# Side-chain preferences of a minibinder against TraB

The binding site on the conjugal transfer protein TraB from Desulfovibrionaceae posed a problem of mixed chemistry. Aromatic and aliphatic side chains, carried on helices and an adjoining loop, lay beside lysines and acidic residues. A binder had to cover the nonpolar surface without stripping those charges of water and leaving them unpaired.

Target sequence: MDKYQKQALQVAKEVVIKFIEVGRISPSNFGQNFDVIYKDIMRTMTGETAGDGSREEELAQKETDKDA

Starting minibinder, 89 residues: SNVMEEFKELLEMVKELTPAELKDYKEASAHVWKTLGNLANKPIAEVLEKYGGLTEEAIEEIEDIIENFFSVFIDIMKYFIKVIKKKYQ

The predicted pose of the binder on its target:
């Protein structure tokens, strides 16, 4: 696990724990909340933008390279 | 390891739960485990691609990934136990 993944996981945990304490996160909505928070932190830390157009072009290029 | 000590602490808290609290704990743990397991899939797949399979280096990095996600699971479950206990006060 790289340094950014570890840090994002820890930050997401700390944020989610605060929401659990105040009653905003429960077991039934845990997955959607943790998933969104973790992925948003990862995007911020890696410099990815919310503009999916650029990312879609990069993914399409990588998929043609992988032959799958 | 440090994660095994954290796990022992969680198990001690689980041993104190009433049957009703334990039922709620099991439901919460299923949600948390599914979520964290799904998130762990990506870095595990990246490690396998990096090394071209399940090499000794890949196994070591996958163990690190599992330990990090399991540590987070433990901490979150401790907080859900606090919420569960308040529900039944």

The starting binder met the site with its second and third helices. Helix 2 lay along the target from Pro27 to Tyr38, while helix 3 ran from target Met1 past Lys13 to Ile20 and the loop beyond. Each round applied one or more mutations to the incumbent, the best design up to that point. All structures and binding changes described here were predicted by computation, and none was measured.

## 1. N68S

When N68S was made in the binder, predicted binding stayed about level, and the starting design remained the incumbent. Asn68, on helix 3, had rested against target Met1 and Lys6, whereas the shorter serine reached only Met1. Its contact with Lys6 therefore appeared to be worth little.

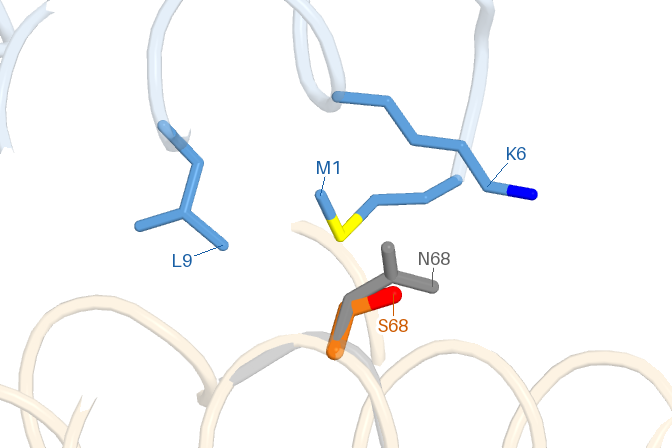
N68S near target Met1, Lys6 and Leu9, with the old side chain in gray, the new one in orange and target residues in blue. Each close-up shows one of several predicted models, with close polar atoms joined by dashes; the discussion ignores those that don't recur across predictions.

## 2. D75P

In the D75P variant, the binder's predicted hold on the target was far weaker, and the mutation was dropped. Asp75, on helix 3, had lain against target Lys13 and formed a salt bridge with it. The variant could not be placed reliably on the target. Proline both removes the charge and interrupts helical hydrogen bonding, and either effect could have been responsible.

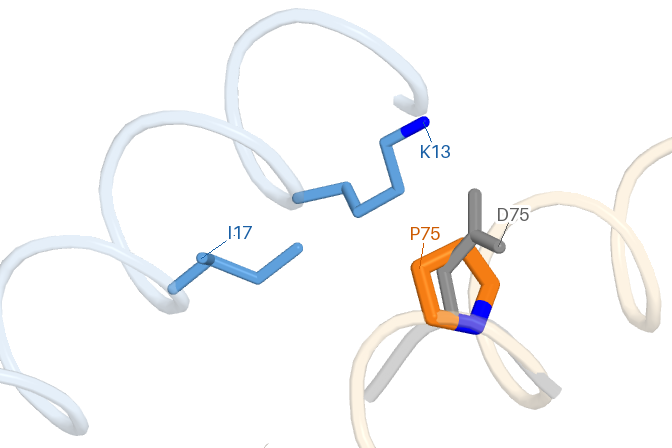
D75P overlaid on the earlier design's pose, with target Lys13 and Ile17.

## 3. Y79T

The modeled complex suggested that Y79T greatly tightened binding, and this variant became the incumbent. Tyr79, on helix 3, had contacted target Ile17 and Glu21. Threonine kept Ile17 and exchanged Glu21 for Ile20 as the binder shifted position. Its compact, methyl-bearing side chain plausibly fitted against the isoleucines better than a long aromatic one.

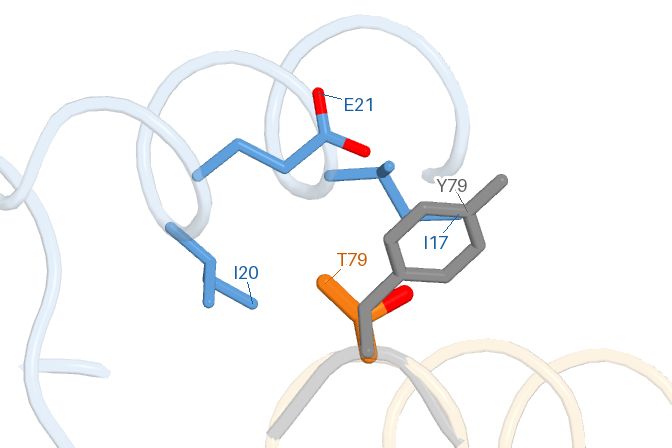
Y79T with target Ile17, Ile20 and Glu21, the old binder superimposed on the new pose.

## 4. F69Y

Predicted affinity following F69Y turned out far lower, so the incumbent stood. Phe69, on helix 3, had packed against target Met1 and Leu9, and the variant had no dependable binding geometry. Tyrosine adds only a hydroxyl, which may have lacked room or a hydrogen-bond partner among these nonpolar neighbors.

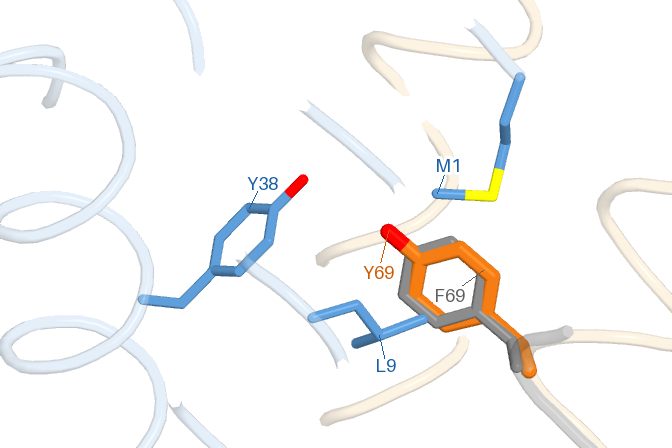
F69Y placed on the earlier design's pose, beside target Met1, Leu9 and Tyr38.

## 5. I44N

With I44N introduced, computed binding fell sharply, and isoleucine was retained. Ile44, on helix 2, had made no persistent contact with the target, yet the variant's placement became uncertain. Interface contacts did not explain the loss. Asparagine is polar and a poor helix former, so it may have disturbed the binder's own fold.

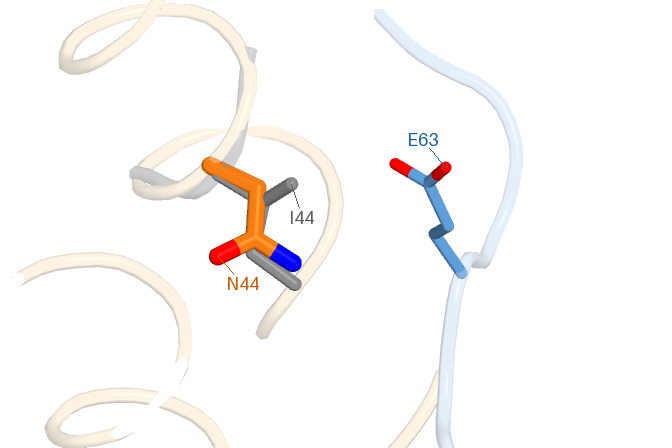
I44N overlaid on the earlier design's pose, with target Glu63.

## 6. F80D

The F80D variant had a much weaker predicted hold on the target and was set aside. Phe80, on helix 3, had nestled among target Ile20, Ser26, Pro27 and Phe30. No reliable complex emerged with aspartate, probably because it removed the ring's broad packing surface and brought a charge to a largely nonpolar patch.

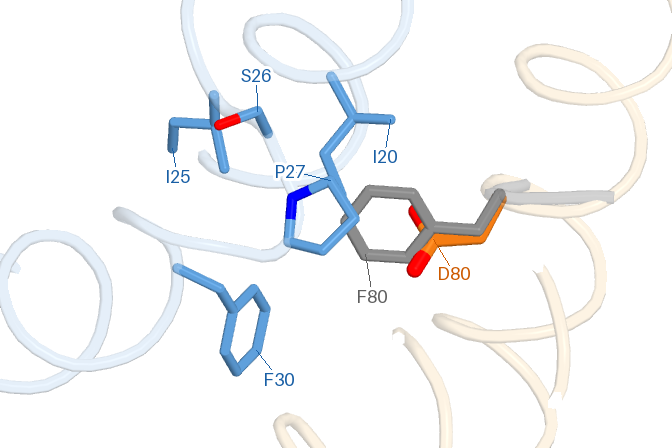
F80D on the earlier design's pose, among target Ile20, Ile25, Ser26, Pro27 and Phe30.

## 7. F7L, W33S and F70L

Modeling suggested that F7L, W33S and F70L together greatly loosened binding, and none was carried forward. Phe7 on helix 1 and Phe70 on helix 3 had lacked steady target contacts, while Trp33 on helix 2 had only grazed target Asp65 and Asp67. The variant's position was unresolved. Replacing three aromatic residues may have weakened the binder's internal packing, but the loss could not be assigned to any one mutation.

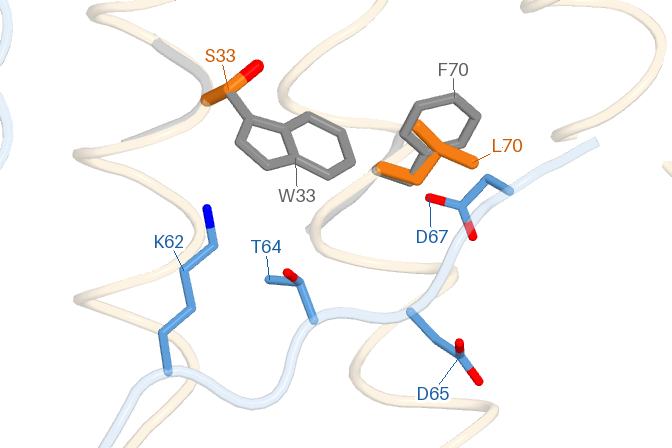
W33S and F70L on the earlier design's pose, with target Lys62, Thr64, Asp65 and Asp67.

## 8. L48Y

Computed affinity after L48Y was far lower, leaving the incumbent in place. Leu48, on helix 2, had no consistent partner on the target, and the variant gave no trustworthy complex, so contacts offered no explanation. The bulkier tyrosine might have crowded neighboring binder side chains.

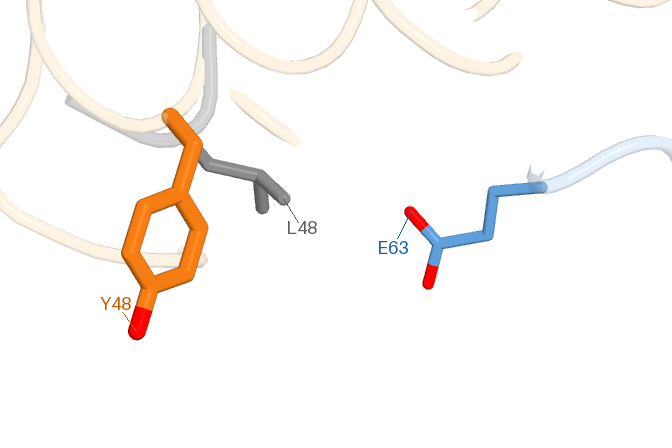
L48Y superimposed on the earlier design's pose, with target Glu63.

## 9. D75Q

When D75Q was made, predicted binding dropped steeply, and aspartate was kept. No well-defined arrangement replaced the one in which binder Asp75 paired with target Lys13. Glutamine suits a helix but is neutral. Its poor result alongside that of proline pointed to loss of the negative charge as the shared cause.

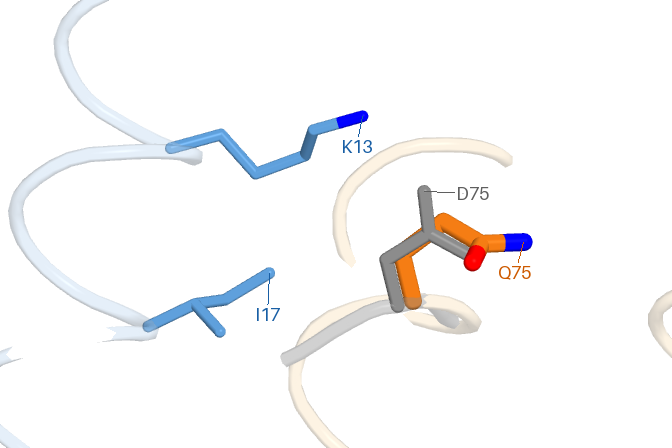
D75Q placed on the earlier design's pose, beside target Lys13 and Ile17.

## 10. W33A

In the W33A variant, the modeled hold on the target was far weaker, and the incumbent was unchanged. Binder Trp33 had merely brushed target Asp65 and Asp67, yet with alanine the binder could not be positioned with confidence. Such marginal contacts hardly accounted for the loss, which suggested that the large ring helped support the binder's structure.

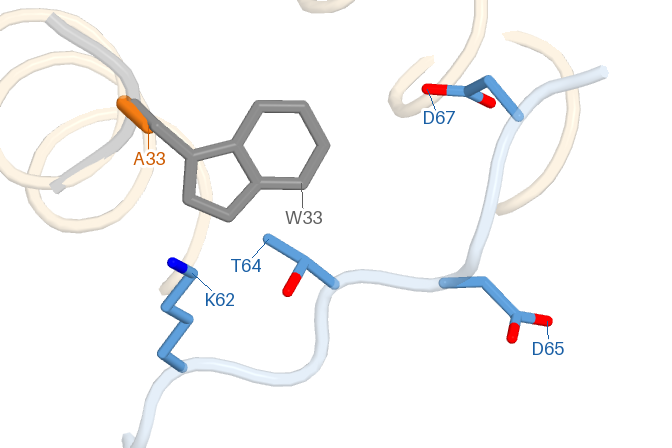
W33A on the earlier design's pose, with target Lys62, Thr64, Asp65 and Asp67.

## 11. H31N

The modeled complex indicated that H31N loosened binding relative to the incumbent, and it was not adopted. His31, on helix 2, had lain against Pro27 and Ser28 in the target's loop. Asparagine instead formed a hydrogen bond to the Pro27 backbone, and the binder moved. The new bond apparently did not make up for the ring's packing, perhaps because water could already satisfy that backbone group.

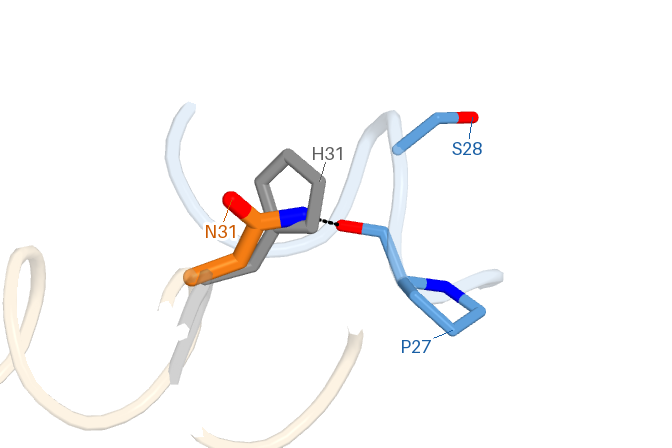
H31N beside target Pro27 and Ser28.

## 12. N41Q, A45I and I76L

Predicted affinity following N41Q, A45I and I76L came out far lower, and all three were discarded. Asn41 and Ala45, on helix 2, had made no lasting target contact, whereas Ile76, on helix 3, had sat against target Ile17, Ile20 and Phe30. The variant had no reliable binding mode. Leucine's different branching may have fitted that cluster poorly, although the helix 2 mutations could also have been responsible.

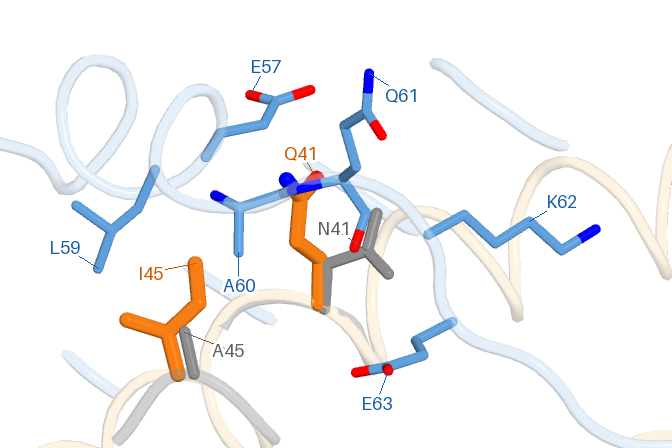
N41Q and A45I on the earlier design's pose, with target Glu57 and Leu59 through Glu63.

## 13. W33S

When W33S was made alone, predicted binding went down, and tryptophan stayed. Serine lost the faint contact of binder Trp33 with target Asp65 and Asp67, and the binder settled differently. Both small replacements had now fared worse, consistent with a need for bulk, though the contacts did not show why serine cost less than alanine. The larger loss in round 7 implied that F7L, F70L or both had added to the damage there.

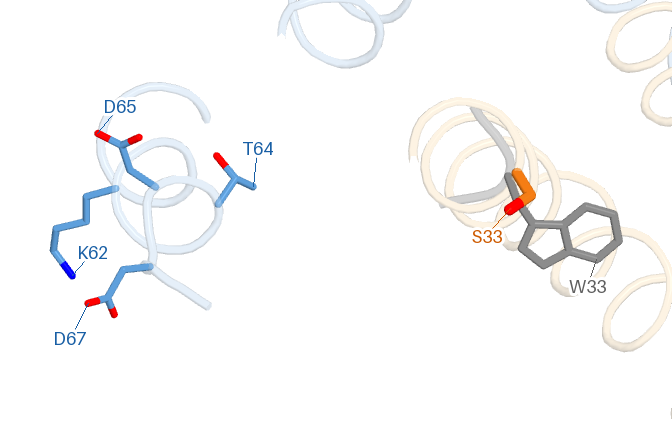
W33S with target Lys62, Thr64, Asp65 and Asp67.

## 14. F7Y, L39F and F69V

In the variant combining F7Y, L39F and F69V, the predicted hold was stronger, and it became the incumbent. On helix 2, Leu39 had contacted target Phe34, Asp35 and Tyr38. Phe39 kept the aromatic partners, left Asp35 and reached target Met1 and Leu9. Binder Phe69 had previously covered those residues, which Val69 now touched only lightly, and binder Tyr7 stayed out of the interface.

As the binder shifted, its Thr35 gained contact with target Phe34 and its Val72 lost that contact. Binder Asn68 also left target Lys6, and binder Asp64 lost a hydrogen bond to the target's Met1 backbone. The ring at position 39 may have taken over space vacated at position 69, but none of these mutations was tested alone.

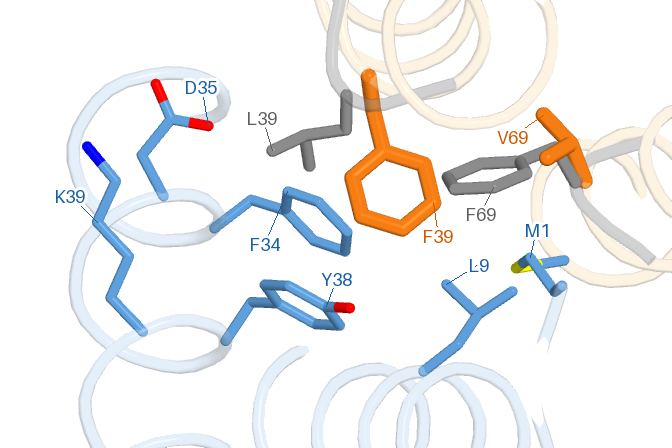
L39F and F69V with target Met1, Leu9, Phe34, Asp35, Tyr38 and Lys39.

## 15. N68Y, T79W and F80M

The modeled complex suggested that N68Y, T79W and F80M, all on helix 3, greatly loosened binding, so the incumbent was retained. Asn68 had touched only target Met1, while Tyr68 added packing against Lys6 and Leu9 and hydrogen bonds to Gln10 and the Lys6 backbone. Trp79 traded target Ile20 for Ile17 and Glu21, and Met80 kept target Ile20 and Pro27 but lost Ser26.

Elsewhere, binder Phe39 parted from target Phe34, and the salt bridge from binder Asp64 to target Lys6 broke. The new contacts thus seemed to come at the expense of existing ones. Trp79 reproduced the contacts of the less favorable Tyr79, hinting that bulk was unwelcome there, although its share of the loss was not isolated.

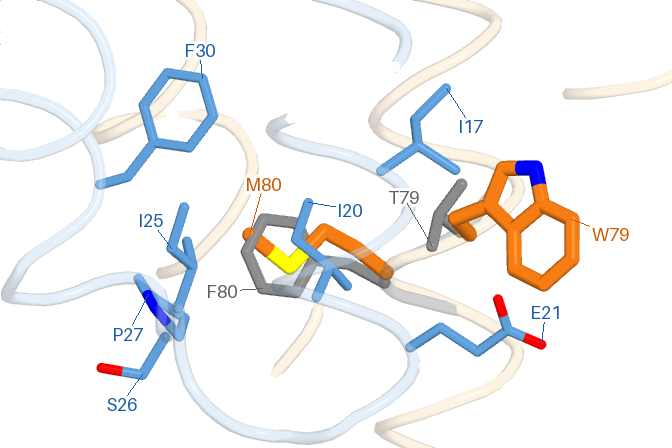
F80M and T79W with target Ile17, Ile20, Glu21, Ile25, Ser26, Pro27 and Phe30.

## 16. F70G

Computed affinity following F70G turned out higher, and the variant became the incumbent. Neither phenylalanine nor glycine at this helix 3 position made steady contact with the target. However, binder Asn68, Val72 and Thr79 regained contact with target Lys6, Phe34 and Ile17, respectively. Glycine usually destabilizes helices, but here removing the ring may have let helix 3 settle more closely onto the site.

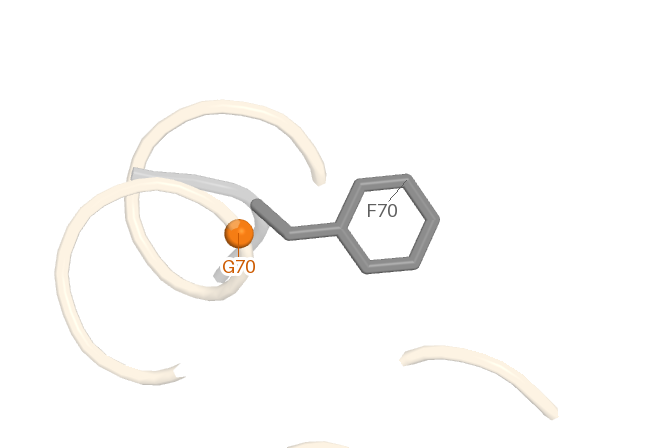
F70G, with no target residue near enough to be drawn.

## The resulting design and the preferences of the site

The best design overall carried F7Y, L39F, F69V, F70G and Y79T. Its predicted binding was far better than that of the start, and its interface was modeled with confidence.

Final sequence: SNVMEEYKELLEMVKELTPAELKDYKEASAHVWKTLGNFANKPIAEVLEKYGGLTEEAIEEIEDIIENVGSVFIDIMKTFIKVIKKKYQ

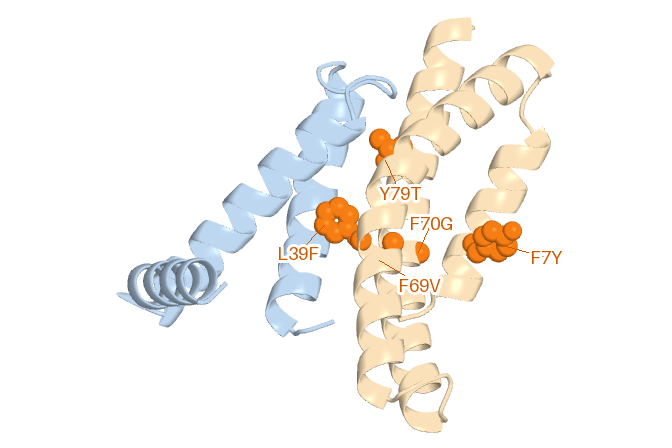
The whole final complex, with the target in pale blue, the binder in pale orange and side chains that differ from the start as orange spheres.

The predictions favored a nonpolar face built from two helices and edged with acidic residues. On binder helix 2, Val32, Thr35 and Leu36 together covered target Phe30 and Phe34, Phe39 spanned target Leu9, Phe34 and Tyr38, and the His31 ring lay on the target's loop. On helix 3, aliphatic Val72 and Ile76 filled the middle of the interface, and aromatic Phe80 occupied the patch around target Ile20 and Pro27. Position 79 did best with a compact threonine. Binder Asp75 and Asp64 paired with target Lys13 and Lys6, respectively, and the evidence for a required negative charge was strongest at position 75.

The predictions disfavored a neutral residue at binder position 75, aspartate at 80, asparagine at 31, tyrosine at 69 and, probably, large rings at 79. Away from the main interface, they favored keeping Trp33, Ile44 and Leu48 but replacing Phe70 with glycine, so a lack of target contact did not mean that a position could be changed without consequence.